User: My target is a zinc ribbon domain-containing protein from Serratia, possibly just one domain of it: MVIFSKRSQPQVNGTIKCPFCAELINPEAIKCKHCGSDVSEHMASPQSASFSLRDIDYTTLLVRSDNLVSLDDGVVKTLAEKMKKQSKSVYPSHIFAEYQGDVTYVKYLLPSTLQEDFVKRLKYWIGRG

My starting design is an antibody Fv, numbered sequentially along each chain: VH: EVQLVQSGAEVKKPGESLKISCKGSGYTFTNYGMHWVRQAPGQRLEWMGSIYTTLDKIAYNQKFKDRFVFSLDTSVSTAYLQISSLKAEDTAVYYCARSRPTLMDYWGQGTTVTVSS VL: DIQMTQSPSSVSASVGDRVTITCSASQGEHVIRNWYQQKPGKAPKLLIYHASTLQSGVPSRFSGSGSGTDFTLTISSLQPEDFATYYCQYIYASTRTFGGGTKLEIK

The two are predicted to dock like this:
């Protein structure tokens, strides 16, 4: 089983390259329609040993201005960059899926008013660039 | 074992600068943030701020934004606190403390700074 | 910034006594509450975190409780090594605030 390591085309019309045959497939595919290979394990790459999302000080994601608490979007961006760098996938949907359980864990540590915004901003930054 | 070893005591005159070091050992330095805490003679602990290598964040208590600079040298597992334009009221013991999520679990021995004529 | 009122500022007690220290913060929502012990000439030591969880190696005679703006530290039967200064800590967003401290002295 080989993670697609080339970063030439992360998205084309909502498609990704198959890690086995390089033909374009749906980002959510479990099997490649071209070669028949099972691609489900490439979608669930394990987290890198050098970074654990559950071990961050989640208070770094928060900033206070007077009586308002909001997300520090710069920290969310840095978090997304680290997730992308340590993932074996270059595809945003696969990267987010790889961390889905950990993202949910961190989400529920945040104030309820910021929980969905956290997920939204994190997905946004993972999808950039 | 986890240890934080700080540089020695400093005696300075007003207007001078200093740089306190805090060397970490017994853990992977880049996996943890570092807090700085001040304690003037007979007074409470006062959080000055924190620096996090993992997330590229420096958080200052607003009181300490102007003359106090936190930095890291990860090649030698050392955190630094630089204080410029020293004032008599900067006389205190300065501690570094390792950040665990929401905790200060290991503390340096403290660096005594005396600012006087 | 967040103000902490810690009371009493000092207490004189005997070995075997029960002591309660109280902290009140100016803000109570979305907060983390810790306690530290500091002996003369030494760095602080983490005692209790998240209001009621004892740090590894801390004796069971220490306990913490409370939520919102108010929280307490209780020592159920004082020992000679417990005479120290105790600081509560309140964390709100990224800001950490220490109480004024309670000096626990031998009577």
């Amino acid at each position: 089983m080989v993670i697609f390591s080339k970063r030439s085309q992360p998205q084309v019309n909502g498609t990704i390259k198959c890690p086995f045959c390089a033909e374009l497939i749906n980002p959510e595919a479990i099997k490649c329609k071209h070669c028949g290979s099972d691609v489900s394990e490439h979608m669930a790459s394990p987290q890198s040993a050098s970074f654990s999302l559950r071990d961050i000080d989640y208070t770094t994601l928060l900033v206070r201005s007077d009586n308002l608490v909001s997300l520090d979007d710069g920290v969310v961006k840095t978090l997304a960059e680290k997730m992308k760098k340590q993932s074996k996938s270059v595809y945003p949907s696969h990267i987010f899926a790889e961390y889905q359980g950990d993202v949910t864990y961190v989400k529920y540590l945040l104030p309820s008013t910021l929980q969905e915004d956290f997920v939204k901003r994190l997905k946004y930054w993972i999808g950039r660039g | 074992e986890v240890q934080l070893v700080q540089s020695g005591a400093e005696v300075k005159k007003p207007g001078e600068s200093l740089k306190i070091s805090c060397k970490g050992s017994g853990y992977t330095f880049t996996n943890y943030g570092m807090h700085w805490v001040r304690q003037a003679p007979g007074q409470r602990l006062e959080w000055m701020g924190s620096i996090y290598t993992t997330l590229d964040k420096i958080a200052y208590n607003q009181k300490f934004k102007d003359r106090f600079v936190f930095s890291l040298d990860t090649s030698v597992s050392t955190a630094y606190l630089q204080i410029s334009s020293l004032k008599a009221e900067d006389t205190a013991v300065y501690y570094c403390a390792r950040s665990r999520p929401t905790l200060m679990d290991y503390w340096g021995q403290g660096t005594t700074v005396t600012v006087s004529s | 910034d967040i103000q902490m009122t810690q009371s009493p500022s000092s207490v004189s007690a005997s070995v075997g006594d029960r002591v309660t220290i109280t902290c009140s913060a100016s803000q109570g929502e979305h907060v983390i509450r810790n306690w530290y012990q500091q002996k003369p000439g030494k760095a602080p030591k983490l005692l209790i975190y998240h209001a009621s969880t004892l740090q590894s190696g801390v004796p069971s005679r220490f306990s913490g409780s409370g939520s919102g703006t108010d929280f307490t530290l209780t020592i159920s039967s004082l020992q000679p090594e417990d005479f120290a200064t105790y600081y509560c800590q309140y964390i709100y967003a990224s800001t950490r605030t220490f109480g004024g401290g309670t000096k626990l002295e031998i009577k």

How does it sit?

Expert: All structures and binding effects here are computed predictions rather than measurements. The Fv sits over the target's D55 to R64 stretch. VH Y52 hydrogen-bonds to target D57, while VL R96 forms a salt bridge with D57 and a hydrogen bond to T59.

In CDR-H2, VH L55 rests against target T60, V75 and L79, and VH K57 pairs with D72. In CDR-H3, VH P101 lies on target D55 and I56. VH T102 and VL I32 meet target Y58, and VL Y92 covers R64 and V69.

User: Taking the best design so far as the template, where does VH R100Y land?

Expert: Above it in predicted binding, so this candidate becomes the template. Neither side chain at this CDR-H3 position touches the target steadily. The pose shifts, with VH L55 leaving target T60 and VH P101 leaving D55 and I56. These contacts don't explain the gain.

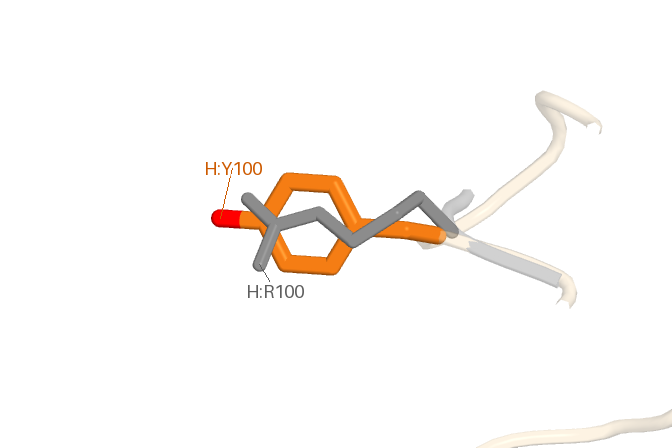
VH R100Y has no target residue near enough to draw; close-ups show the old side chain in gray, the new in orange and target residues in blue. Dashes in these pictures mark polar contacts in a single prediction; only those that persist from model to model count as bonds in the text.

User: Is VL I32V a stronger binder, a weaker one or no change?

Expert: No change is predicted, so the template stays. The CDR-L1 isoleucine rests against target Y58, whereas valine, one carbon smaller, only grazes it. That packing seems to contribute little.

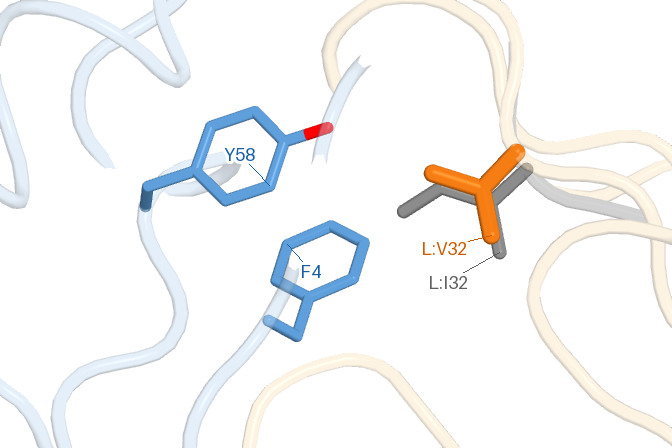
VL I32V with target F4 and Y58.

User: Is VH T54Y likely to harm binding?

Expert: No, it is predicted to help, and it joins the template. Threonine at this CDR-H2 position makes a backbone hydrogen bond to target K82. Tyrosine instead lies against I56 and hydrogen-bonds to the D57 backbone. A ring tipped with a hydroxyl plausibly suits a spot offering both a nonpolar side chain and an available backbone.

The pose also moves. VH L55 trades target I56 for T60, and VH K57 loses its contacts with V75 and the L62 backbone.

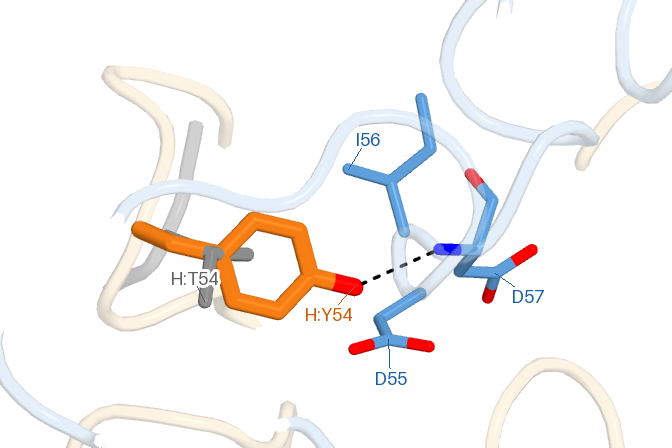
VH T54Y with target D55, I56 and D57, the old binder overlaid on the new pose.

User: Do VH L55M, VH P101R and VL H30N together enhance affinity?

Expert: Yes, predicted affinity is enhanced, and all three carry forward. VH P101 only brushes target D55, I56 and D57. Arginine forms a salt bridge and a backbone-to-backbone hydrogen bond with D55, hydrogen-bonds to Y105 and the R54 backbone, and lies against D55 and Y105. Unlike proline, it offers a positive charge and a backbone NH, which may outweigh the like charge of nearby R54.

VH M55 keeps target T60 and V75 but drops T78, and VL N30 meets P111 as histidine does. As the pose shifts, VH T28 gains a hydrogen bond to the target's S48 backbone and VH S99 loses one to D57. The arginine is a plausible contributor, but its share isn't isolated.

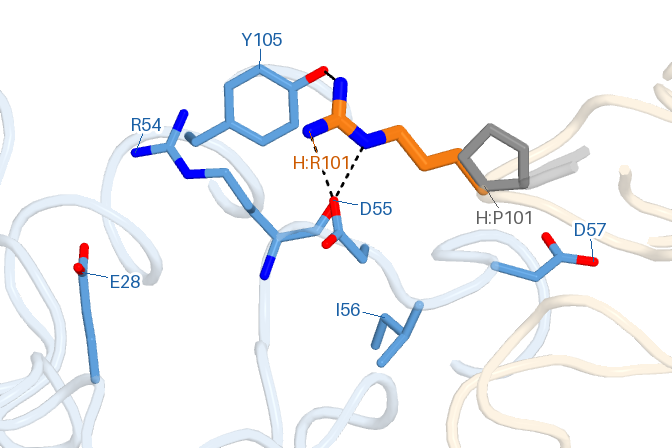
VH P101R with target E28, R54, D55, I56, D57 and Y105.

User: Does combining VH D56N, VL I32V and VL Y92E give better affinity?

Expert: No, poorer predicted affinity, so the template stands. VH position 56 has no steady contact either way, and VL V32 again only skims target Y58. In CDR-L3, VL E92 replaces the tyrosine's packing against target R64 with a salt bridge. The pose shifts, bringing VH M55 onto T78.

An exposed salt bridge may not repay the loss of an aromatic ring against arginine, though the other mutations could be responsible.

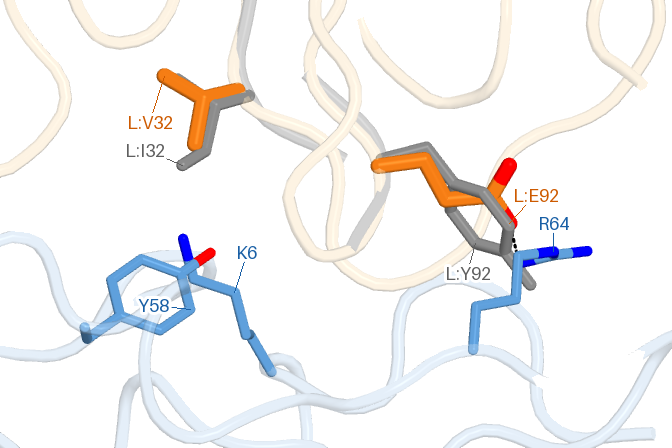
VL Y92E and VL I32V with target K6, Y58 and R64, the old binder overlaid on the new pose.

User: Would ordering VH Y100N get me a better binder?

Expert: No, an equivalent one by prediction, so tyrosine stays. In the current template, VH Y100 lies against target D55 and hydrogen-bonds to it, while asparagine makes no steady contact. Elsewhere, VH Y54 gains a backbone hydrogen bond to target K82, VL A93 meets V69, and VH T28 lets go of S48.

The ring appears dispensable here. The earlier gain may have come from removing arginine rather than adding tyrosine.

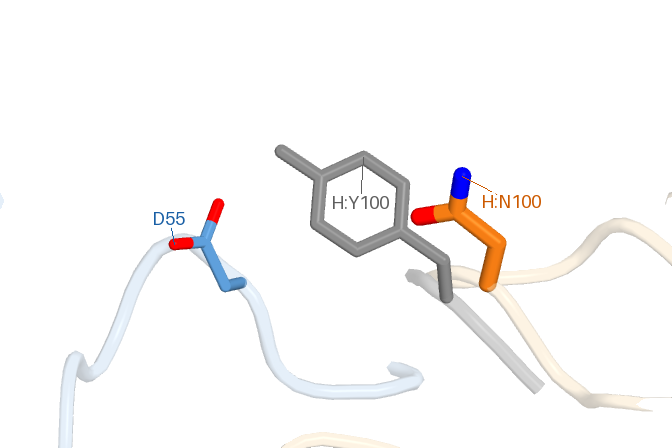
VH Y100N with target D55.

User: Where does VL R96L land relative to the template?

Expert: Far below it in predicted binding, so arginine is kept. Leucine gives up the salt bridge to target D57 and the hydrogen bond to T59, and finds no steady contact of its own. VL A93 picks up V69, evidently to little benefit.

This lone mutation shows how much the CDR-L3 arginine matters, probably because a short, nonpolar side chain cannot satisfy an aspartate within the interface.

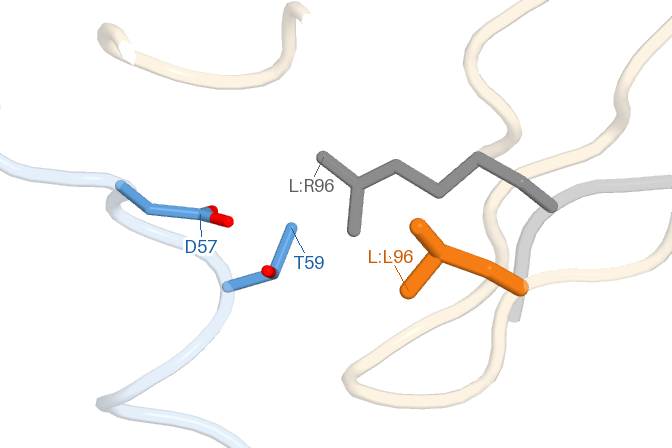
VL R96L with target D57 and T59.

User: Which bin fits VH D56N with VL R33L and VL Y92E: stronger, weaker or no change?

Expert: Weaker, as predicted, and none is adopted. VH position 56 and VL position 33 lack steady target contacts before and after. VL E92 again swaps packing on target R64 for a salt bridge, and VH T28 loses its bond to S48.

Both candidates carrying VH D56N and VL Y92E fall back. That casts suspicion on the pair without separating them.

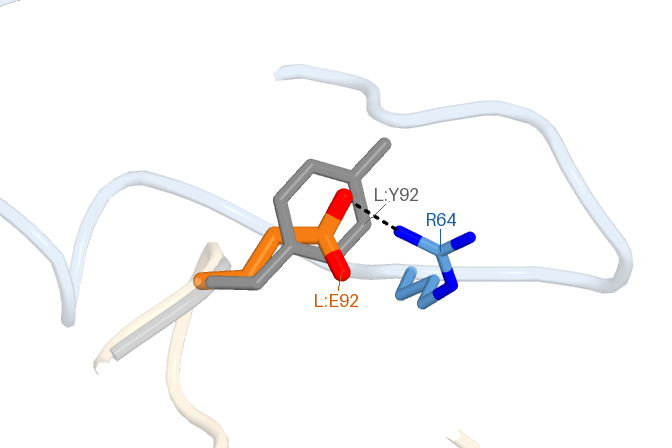
VL Y92E with target R64, the old binder overlaid on the new pose.

User: Is VL I32V alone likely to be harmful on this template?

Expert: No, it is predicted to be neutral, and isoleucine remains. Contact with target Y58 thins as before, while VL A93 gains V69 and VH T28 loses its S48 bond. This makes the valine an unlikely cause of the decline when it accompanies VH D56N and VL Y92E.

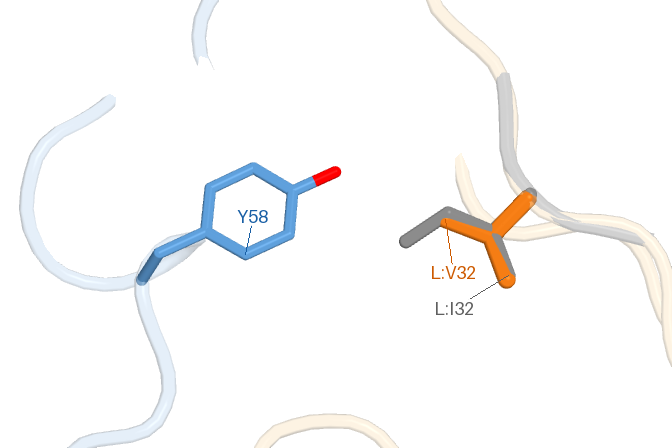
VL I32V with target Y58, the old binder overlaid on the new pose.

User: Does the candidate with VH N31Y, Y52F and M55T show enhanced affinity?

Expert: No, predicted affinity is greatly diminished, so the template holds. In CDR-H1, VH N31 hardly reaches target S48 and S50, whereas tyrosine hydrogen-bonds to the S48 and A49 backbone and lies against A49 and S50. VH F52 still covers target D57 and T60 but lacks the hydroxyl that bonds to D57. VH T55 keeps V75 and exchanges T60 for L79. VH Y54 gains target F51, and VH T28 loses its S48 bond.

Depriving D57 of a polar partner is a plausible cause, though these mutations aren't tested separately.

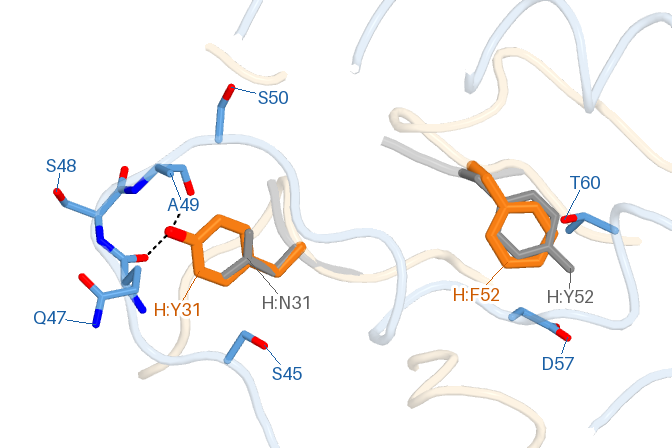
VH N31Y and VH Y52F with target S45, Q47, S48, A49, S50, D57 and T60, the old binder overlaid on the new pose.

User: Do VH T28E, Y54M and R101Y together give better affinity?

Expert: No, the prediction is poorer, and the template is unchanged. VH E28 loses threonine's contact with target S48. VH M54 leaves I56 and the D57 backbone for F51 and K82. VH Y101 lies against D55, I56 and Y58, but without arginine's salt bridge and hydrogen bonds. The shifted pose puts VH M55 on target L79 and VL A93 on V69.

Packing seems a poor substitute for these polar contacts, although no single mutation can be blamed.

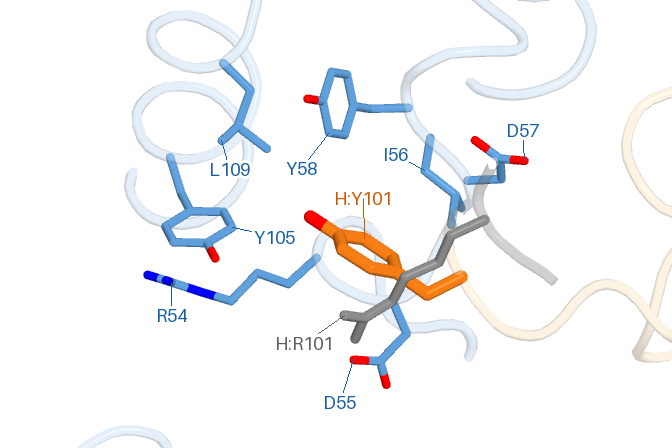
VH R101Y with target R54, D55, I56, D57, Y58, Y105 and L109.

User: Would I get a better binder by ordering VH S99G?

Expert: No, it is predicted to be equivalent, so serine stays. This CDR-H3 serine only grazes target D57, and glycine has no steady contact, so there seems little to lose. The bond from VH T28 to target S48 also disappears without evident cost.

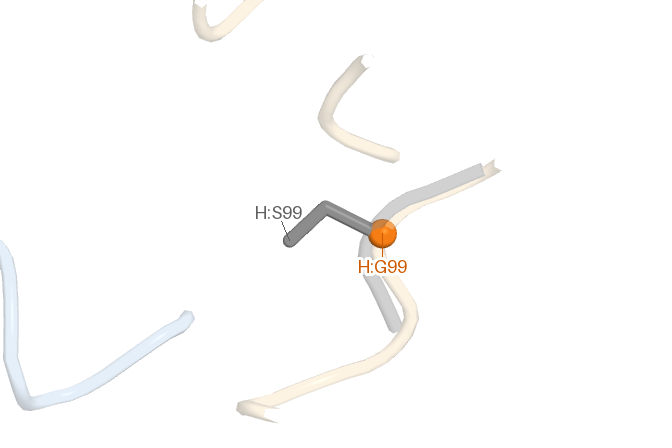
VH S99G, with no target residue near enough to draw.

User: And where does VH S99D land?

Expert: On par in predicted binding, so it isn't adopted. Aspartate presses against target D57, putting like charges close together. The pose shifts: VH T102 meets target D57, VH Y54 makes a backbone hydrogen bond to K82, VL A93 gains V69, and VH T28 loses its S48 bond. These adjustments may offset the repulsion, but the contacts don't settle it.

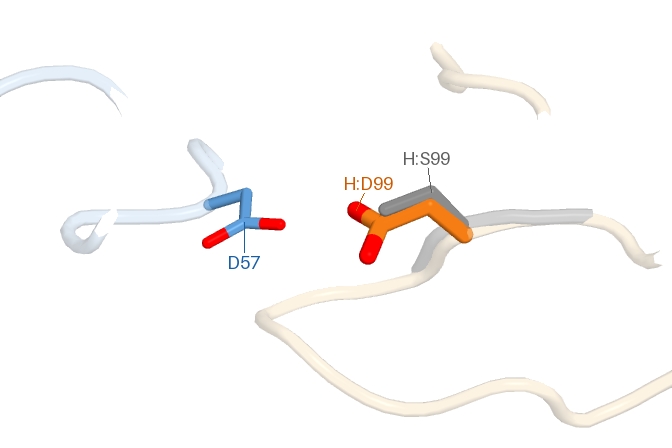
VH S99D with target D57, the old binder overlaid on the new pose.

User: How would you sort VH Y54N with VH S99M and VL Y92F: stronger, weaker or no change?

Expert: Much weaker in the prediction, so I would keep the template. VH N54 gives up target I56 and the D57 backbone, and only brushes F51 and K82. VH M99 presses on D57, while VL F92 keeps R64 and adds N67 and V69. The pose moves, VH M55 trades target V75 for I56 and L79, and VH T28 loses its S48 bond.

VH Y52 also loses its hydrogen bond to target D57, despite being unmutated. Disturbing that aspartate's surroundings may explain the drop, but the mutations' effects can't be separated.

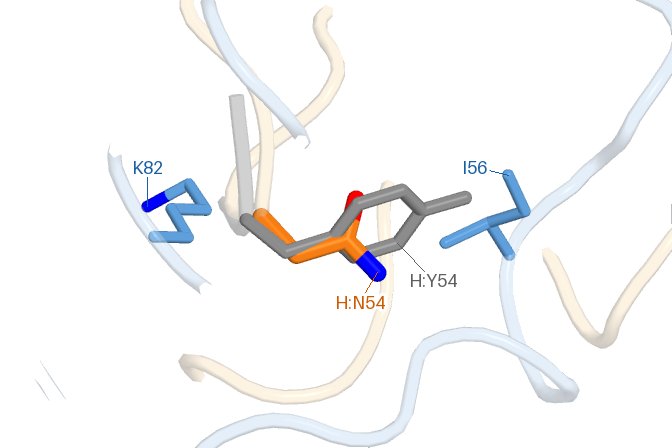
VH Y54N with target I56 and K82, the old binder overlaid on the new pose.

User: Which design is best overall, and what does this target want?

Expert: The best carries VH T54Y, L55M, R100Y and P101R, plus VL H30N. It has a confidently modelled interface and is predicted to bind far better than the start: VH: EVQLVQSGAEVKKPGESLKISCKGSGYTFTNYGMHWVRQAPGQRLEWMGSIYTYMDKIAYNQKFKDRFVFSLDTSVSTAYLQISSLKAEDTAVYYCARSYRTLMDYWGQGTTVTVSS VL: DIQMTQSPSSVSASVGDRVTITCSASQGENVIRNWYQQKPGKAPKLLIYHASTLQSGVPSRFSGSGSGTDFTLTISSLQPEDFATYYCQYIYASTRTFGGGTKLEIK

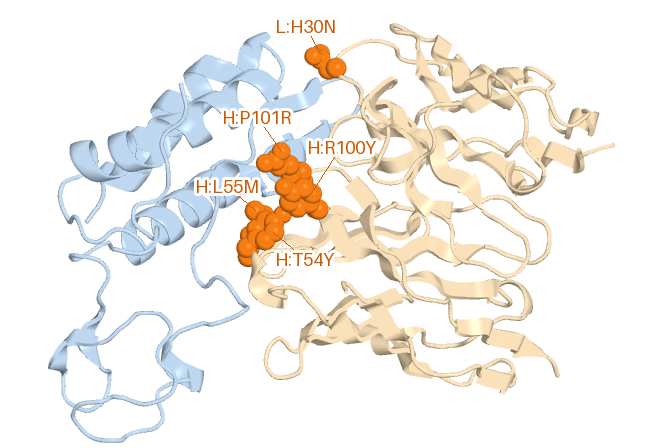
The whole final complex, with the target in pale blue, the binder in pale orange and side chains that differ from the start as orange spheres.

Above all, the predictions favor polar partners for target D57: arginine at VL 96 and, less directly established, tyrosine at VH 52. Every large predicted loss removes one of those interactions. They also favor tyrosine at VH 54, to cover target I56 and reach the D57 backbone.

With less certainty, they favor arginine at VH 101 for target D55 and Y105, a nonpolar side chain at VH 55 over T60 and V75, and tyrosine at VL 92 against R64. VH K57 pairs with target D72 but is never varied.

There is latitude for valine at VL 32, glycine or aspartate at VH 99, and asparagine at VH 100, and the VH T28 bond appears optional. The predictions argue against combining VH D56N with VL Y92E, and against trading the polar contacts around target D55 and D57 for packing alone.